The target is a bacterial DUF86 domain-containing protein.

Target sequence: MTQLTQQKIFEKLESLREYVSYLRTLRSEAGSEKQFLADFHVFGNTERYLQLSVQSIIDIAHLVIIDQGLKRPDDNYEAVSLLHNQGIVSESLANKLTKMVGLRNILVHEYGKIDRKKVYEILTNQLGDLEEFQKQILKYLKGPHGREES

Starting binder: SAAAREEARQTLQRQATIVGRIMADVKGEEDGEELKEFMFQSVADTQRSMGATKEEMIEGLRELLQAPGLEPDVAETVEDFIEWLKRQ

Structure prediction before any mutation:
């Protein structure tokens, strides 16, 4: 992996870290599901930082795919699948990220169809999956395939 | 040139800050020290490709430590980076 690509991935990981820290603050403010659904400041910001978090993951996936010379994925679901097929992320994490890519597509293209109960579920129970992605990518970068080969 | 030296210094300070922020999440993890050193190597290699010496890197990091508002966990990692460079 080139040094330029490593630095781009570090920048995206730092952005992901920042968005997840905002989501943890929003989780502490959300209260019950009923309170969350009634508070457009909390659910609106949650939706925005979930969208940005998943976009950072997608961007990192594409950087890795391009650097490894892999076939260009047809969509963002395939991008996550390729990370698993290359042993970069676990099967369990890839399955969870695939569902998050689906949510991000709704947030970007079909905002009126948002299932806010699902957004609340991710905020309260699944932020750890975003942090686990950071850990697995950093482990990959530290390994032989993630290092500068020239 | 003075302009190229300034660009390298600004790049170093930005990337060391990014490393410090990432490391704030993973300090205390089992592989955290190895990861930190990997990231130090990645930033140092970038600096060498820009023509920076070890002494110039240390000076740029010391200047970063004087910046107002630097997060304490970032400052700790920057100090670790300086000590790591001295051992290289």
């Amino acid at each position: 992996m080139t040094q330029l690509t490593q630095q781009k991935i570090f920048e995206k990981l730092e952005s992901l870290r920042e968005y997840v820290s905002y989501l943890r603050t929003l989780r502490s403010e959300a209260g019950s599901e009923k309170q969350f659904l009634a508070d457009f400041h909390v659910f609106g910001n949650t939706e925005r930082y979930l969208q940005l978090s998943v976009q950072s993951i997608i961007d990192i996936a594409h950087l890795v795919i391009i650097d490894q010379g892999l076939k260009r994925p047809d969509d963002n679901y395939e991008a996550v699948s390729l990370l698993h097929n290359q042993g970069i992320v676990s099967e369990s994490l890839a399955n969870k990220l695939t569902k998050m890519v689906g949510l991000r597509n709704i947030l970007v293209h079909e905002y009126g169809k948002i299932d806010r109960k699902k957004v609340y579920e991710i905020l309260t129970n699944q932020l750890g999956d975003l942090e686990e992605f950071q850990k697995q990518i950093l482990k990959y970068l530290k390994g032989p395939h993630g290092r500068e080969e020239s | 040139s003075a302009a190229a030296r300034e660009e390298a210094r600004q790049t170093l300070q930005r990337q060391a800050t990014i490393v410090g922020r990432i490391m704030a999440d993973v300090k205390g993890e089992e592989d955290g020290e190895e990861l930190k050193e990997f990231m130090f190597q990645s930033v140092a290699d970038t600096q060498r490709s820009m023509g920076a010496t070890k002494e110039e890197m240390i000076e740029g990091l010391r200047e970063l430590l004087q910046a107002p508002g630097l997060e304490p966990d970032v400052a700790e990692t920057v100090e670790d980076f300086i000590e790591w460079l001295k051992r290289q």

All structures and verdicts on binding come from computed predictions of the interface, and none has been tested by experiment.

The first mutant makes the changes A4E+M39F in the starting binder, which serves as the reference until a mutant outranks it. Binder Ala4 has no lasting contact with the target, while Met39, in the second helix, rests on target Phe10. Predicted affinity is far lower, and no reliable bound arrangement emerges. A rigid ring may not fit where flexible methionine meets Phe10, although the new glutamate could share the blame.

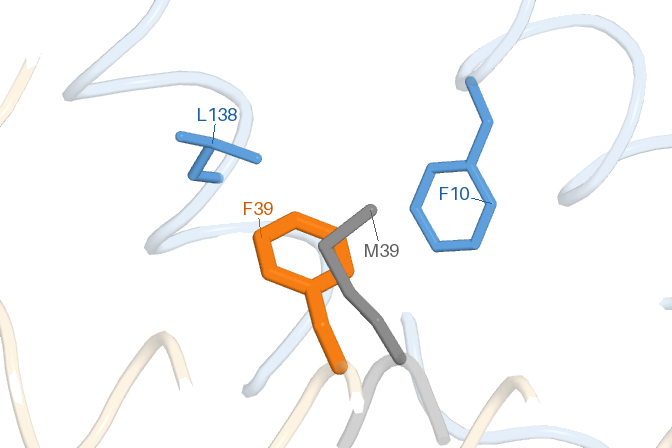
M39F beside target Phe10 and Leu138, with the old side chain in gray, the new one in orange and target residues in blue. These views use one predicted model apiece and draw its polar contacts as dashes; some don't hold up in repeat predictions, and the text doesn't count them.

In I18L+D31A, the residues replaced are Ile18, which lies in the first helix against target Phe10 and Glu14, and Asp31, a loop residue that forms a salt bridge with target Lys142. The pair is predicted to diminish binding severely. The binder can no longer be placed with confidence. Alanine cannot pair with lysine, and leucine branches at a different carbon from isoleucine, so either lost charge or altered shape could be responsible.

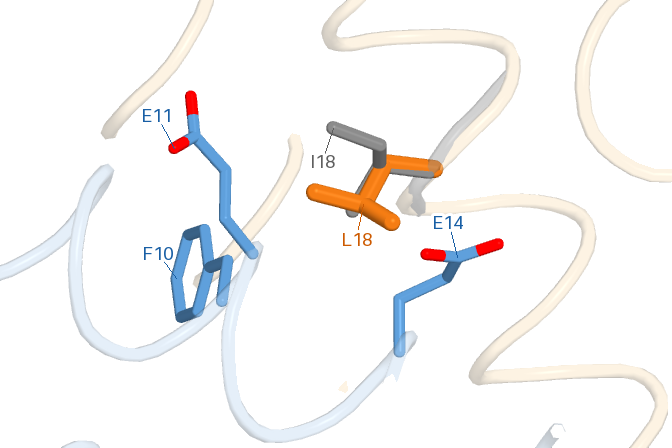
I18L superimposed on the reference pose, with target Phe10, Glu11 and Glu14.

R21H+I22W alters two neighbours in the first helix. Binder Arg21 lies along target Glu14 and Arg17, with a salt bridge to the former and a backbone hydrogen bond to the latter, and Ile22 touches target Phe10 and Leu138. This mutant scores far below the reference. His21 hydrogen-bonds to both partners but makes no salt bridge, and Trp22 meets target Leu13, Gln134 and Leu138 without touching Phe10. Binder Ile18 also loses Phe10, and Asp25 no longer packs against Arg17, suggesting that the bulky indole displaces the helix.

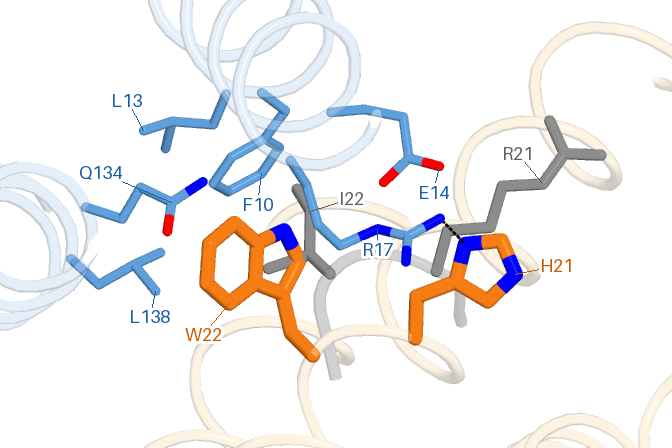
I22W and R21H among target Phe10, Leu13, Glu14, Arg17, Gln134 and Leu138.

Binder Arg14 pairs with target Glu11, and Leu35, in the second helix, leans on target Leu138. Changing them in R14F+L35M gives a much poorer predicted binder. Phe14 lies against Glu11 with no charge to offer it, Met35 touches target Leu138 and Lys142, and binder Ile22 loses Leu138. The cost may come from putting a nonpolar ring beside a carboxylate, or from disturbed packing around Leu138.

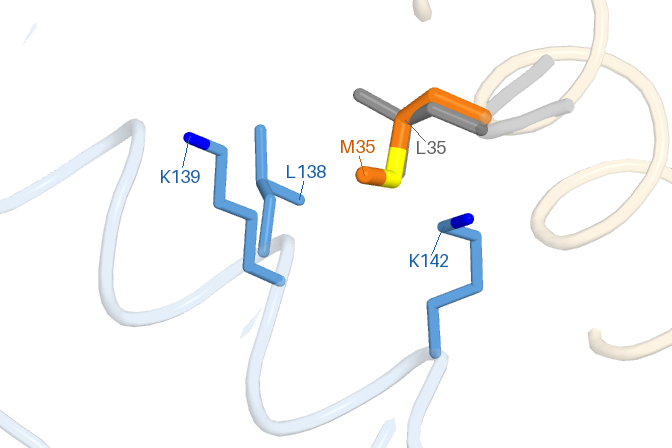
L35M with target Leu138, Lys139 and Lys142.

A24E+F38K replaces Ala24, which only grazes target Arg17, and Phe38, whose ring sits among target Phe10, Leu141, Lys142 and Arg147. These changes are expected to reduce affinity greatly, and they yield no dependable model of the complex. Lysine is the likelier cause, since it removes a broad nonpolar surface and would bring positive charge close to basic target residues.

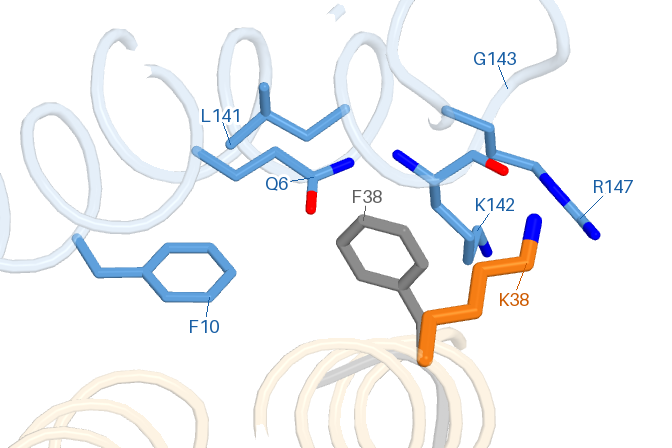
F38K overlaid on the reference pose, near target Phe10, Leu141, Lys142 and Arg147.

The mutant E29D+D45N involves loop residue Glu29, which forms a salt bridge with target Lys135, and Asp45 of the second helix, which touches target Gln3. Predicted affinity is essentially unchanged. Asp29 keeps the salt bridge, while Asn45 trades Gln3 for a hydrogen bond to target Glu148. Both positions seem to accommodate conservative polar replacements.

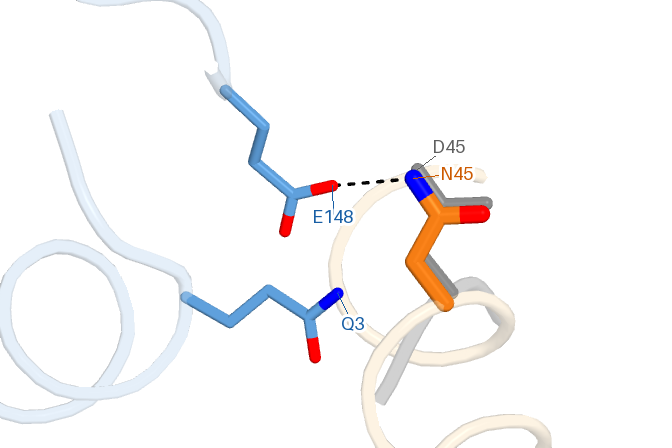
D45N with target Gln3 and Glu148.

Q15H+D45Y changes Gln15, which lies against target Gln7 and hydrogen-bonds to it, together with Asp45, the neighbour of target Gln3. The mutant is a poorer predicted binder than the reference. His15 keeps the Gln7 contacts and adds a hydrogen bond to target Glu11, Tyr45 stays on Gln3, and binder Ser42 gains a hydrogen bond to Gln3. However, binder Ile22 parts from target Phe10, and the extra polar contacts may be too little compensation for that hydrophobic packing.

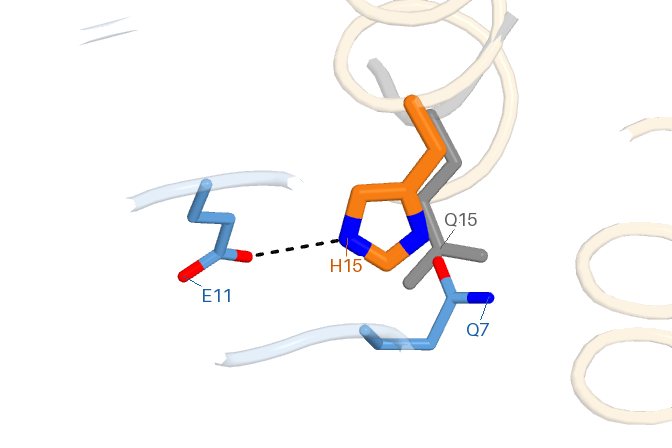
Q15H beside target Gln7 and Glu11.

In the binder's second helix, Val43 makes marginal contact with target Gln7, and Thr46 has a backbone hydrogen bond to target Gln3. With V43H+T46Q, predicted affinity is much lower. The bound position becomes uncertain, so no new contacts can be assigned. Both replacements are larger than the originals and may crowd the start of the target's first helix.

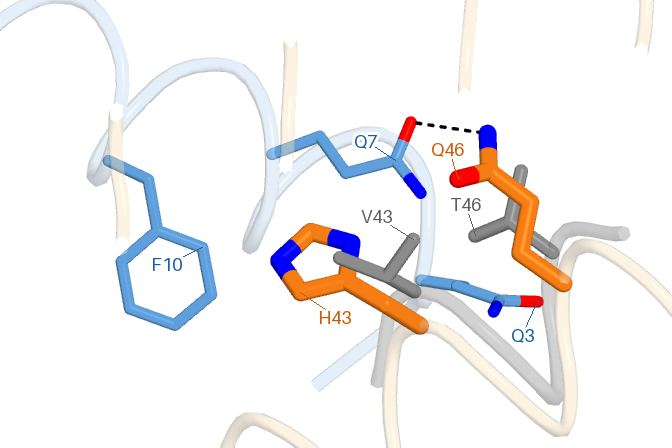
T46Q and V43H near target Gln3, Gln7 and Phe10.

R21S+F38M removes the arginine that engages target Glu14 and Arg17, along with the ring lodged among target Phe10, Leu141, Lys142 and Arg147. The result scores far below the reference, with no trustworthy placement on the target. Serine has neither the reach nor the charge of arginine, and methionine, though nonpolar, lacks a flat aromatic face. Either loss might suffice.

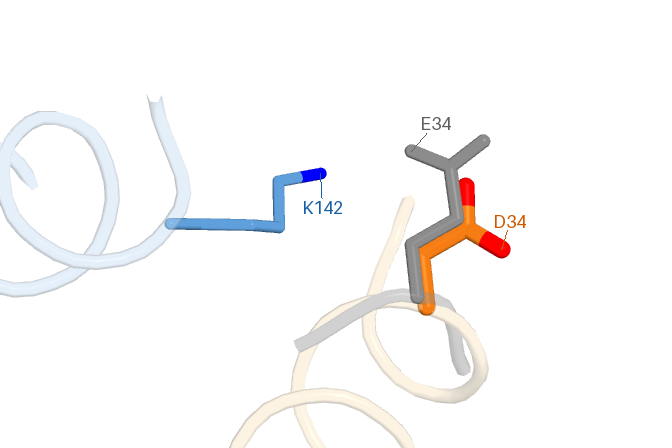
F38M superimposed on the reference pose, with target Phe10, Leu141, Lys142 and Arg147.

E34Y+M39F puts aromatic rings in place of Glu34, a salt-bridge partner of target Lys142, and Met39, which contacts target Phe10. The combination is predicted to diminish binding sharply, and the complex cannot be modelled reliably. Both mutants containing M39F fare alike, which points to a poor fit for phenylalanine here, although neither tests it alone.

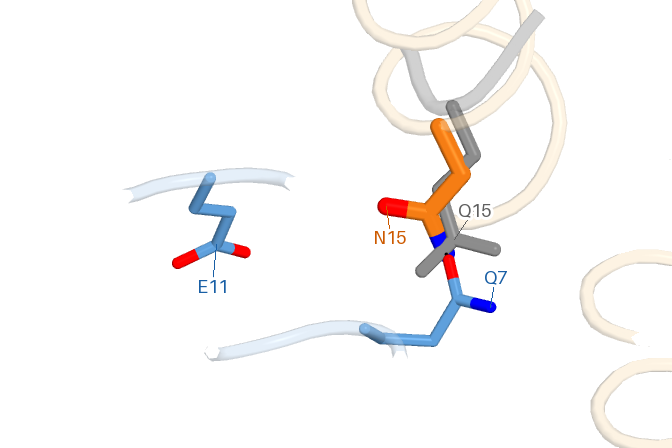
E34Y and M39F overlaid on the reference pose, near target Phe10, Leu138, Leu141 and Lys142.

E29Q+E34D alters the binder glutamates that pair with target Lys135 and Lys142, respectively. The mutant scores about level with the reference. Gln29 and Asp34 only brush their lysines, so these salt bridges appear dispensable, perhaps because water competes effectively for exposed charges. This also makes the loss of Glu34 a less likely explanation for E34Y+M39F.

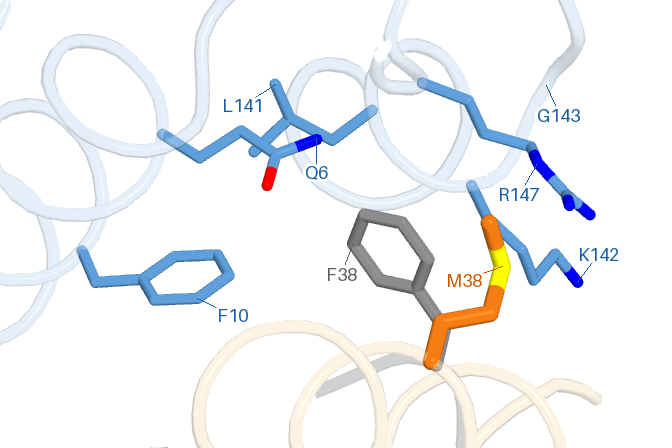
E34D beside target Lys142.

Q15N+R87N shortens the binder glutamine that meets target Gln7 and replaces Arg87, a fourth-helix residue with no regular target partner. Little effect on affinity is expected. Asn15 retains the hydrogen bond to Gln7 without packing against it, and Asn87 stays out of contact. A shorter amide seems adequate at position 15.

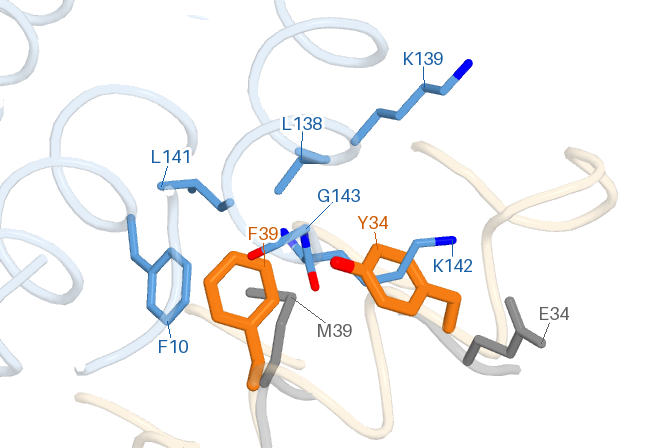
Q15N with target Gln7 and Glu11.

Q15N+V19M combines the same change opposite target Gln7 with one at Val19, which makes no consistent target contact. Predicted affinity stays about the same. Asn15 again hydrogen-bonds to Gln7, and Met19 finds no partner. Binder Arg14 loses its salt bridge to target Glu11, and Ser42 its packing against target Phe10, which suggests that neither contact is essential.

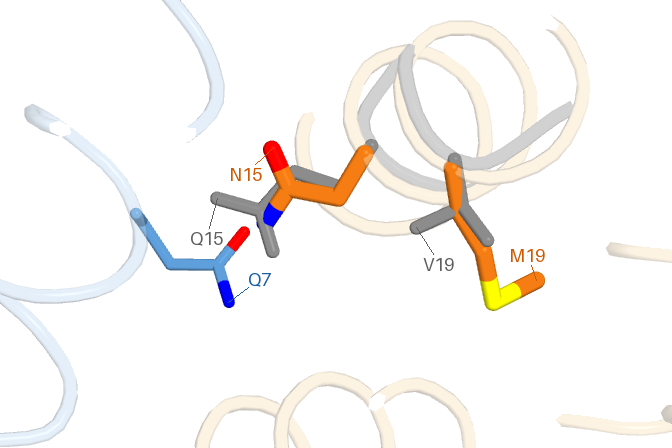
Q15N and V19M with target Gln7.

I22L+T46N changes Ile22, which contacts target Phe10 and Leu138, and Thr46, with its backbone hydrogen bond to target Gln3. This mutant is a better predicted binder and becomes the reference. Leu22 keeps Phe10 and now reaches target Leu13 and Glu14, while Asn46 lies against Gln3 and Gln7. Leucine generally suits a helix better than isoleucine and may fit this patch more comfortably, but the contributions of the two changes cannot be separated.

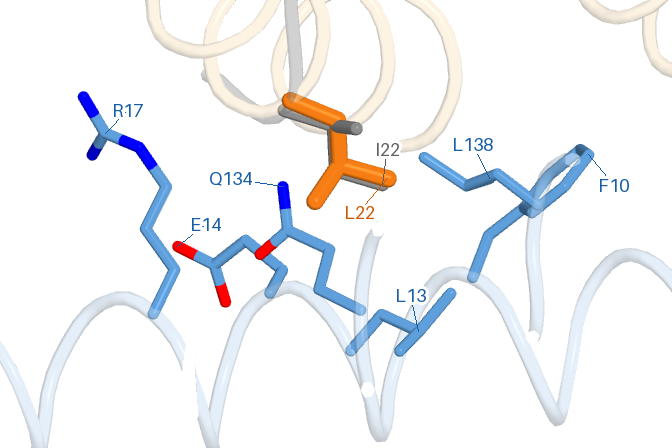
I22L among target Phe10, Leu13, Glu14 and Leu138.

R5E+E30P, made on this new reference, changes Arg5 in the first helix and Glu30 in the loop after it, neither of which has a persistent target contact. The pair is predicted to boost binding, and both changes are carried forward. Glu5 and Pro30 also stay clear of the target, so contacts do not explain the gain. Proline might stiffen the loop between binder Glu29 and Asp31, and a glutamate near the start of a helix can stabilize it.

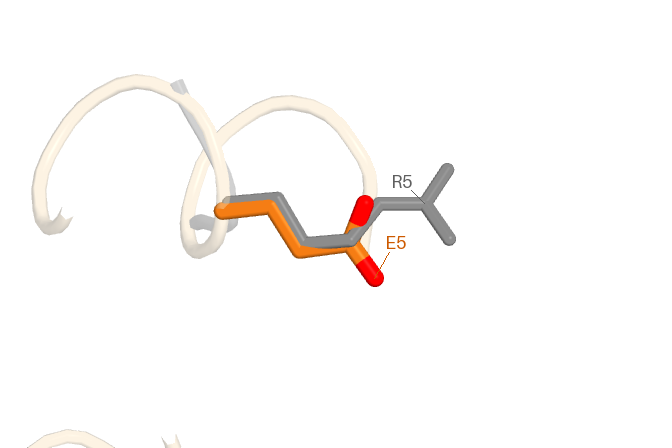
R5E, with no target residue near enough to be drawn.

In the current reference, Leu35 rests on target Leu138 and Lys142, and Asn46 on target Gln7. With L35I+N46S, predicted affinity is higher, and this mutant takes over as the reference. Ile35 and Ser46 keep the same partners. Elsewhere, binder Arg21 gains packing against target Arg17, and Glu29 and Asp31 against target Lys139. One or both changes may let the binder settle a little differently, drawing its acidic loop toward the target's lysines.

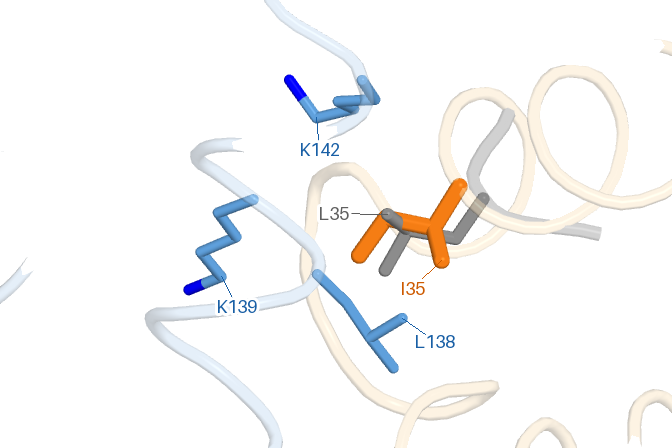
L35I with target Leu138, Lys139 and Lys142.

R14N+L22M replaces Arg14, now only in glancing contact with target Glu11, and Leu22, which sits on target Phe10 and Leu13. The changes are expected to reduce affinity greatly. Asn14 has no stable partner, whereas Met22 extends its packing to target Glu14 and Leu138. The salt bridges from binder Arg21 to Glu14 and from Asp25 to target Arg17 disappear, Arg21 comes close to the like charge of Arg17, and binder Glu29 stops packing against target Lys139. The longer methionine may upset this charged network, though a role for Arg14 cannot be excluded.

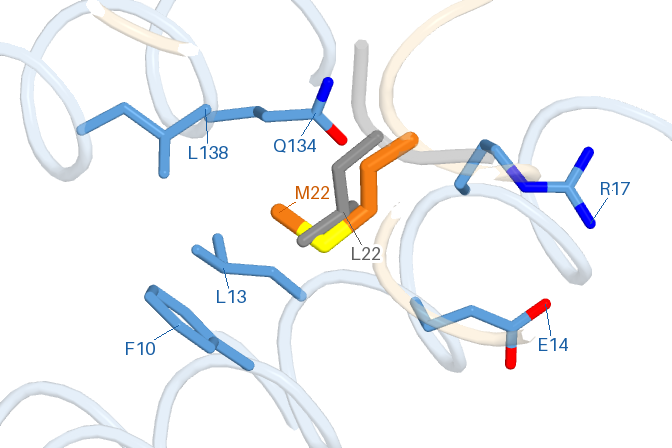
L22M among target Phe10, Leu13, Glu14, Arg17 and Leu138.

The best design overall carries R5E+I22L+E30P+L35I+T46S. Its interface is modelled with confidence, and its predicted affinity is far higher than that of the starting binder.

Its sequence is: SAAAEEEARQTLQRQATIVGRLMADVKGEPDGEEIKEFMFQSVADSQRSMGATKEEMIEGLRELLQAPGLEPDVAETVEDFIEWLKRQ

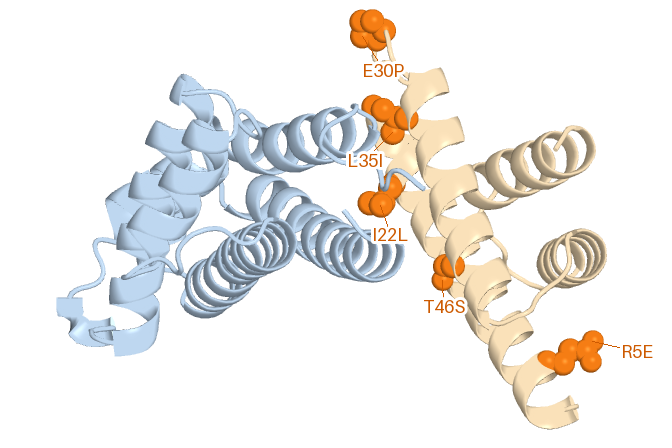
The whole final complex, with the target in pale blue, the binder in pale orange and side chains that differ from the start as orange spheres.

Against this target, the predictions favor a closely fitted nonpolar centre. Binder Ile18, Leu22, Phe38 and Met39 surround target Phe10, and Ile35 covers target Leu138. The preferred pattern is branched aliphatic side chains at 18, 22 and 35, an aromatic ring at 38 and a flexible chain at 39. Hydrophobicity alone seems insufficient, since mutants containing Leu18, Trp22, Met22, Met35, Met38 or Phe39 all rank far lower, though each carries a second change.

Around that centre, the predictions favor complementary charges: binder Arg21 against target Glu14, Asp25 against target Arg17, and an acidic loop, including Asp31, facing target Lys135, Lys139 and Lys142. The glutamines near the target's N terminus are suited by an amide at binder position 15 and small polar side chains at 42 and 46, while positions 29, 34 and 45 tolerate conservative polar changes. The features to avoid appear to be positive charge at 38, added bulk at 43 and 46 together, and any extra contact gained at the expense of the packing on target Phe10 or the salt bridges to target Glu14 and Arg17.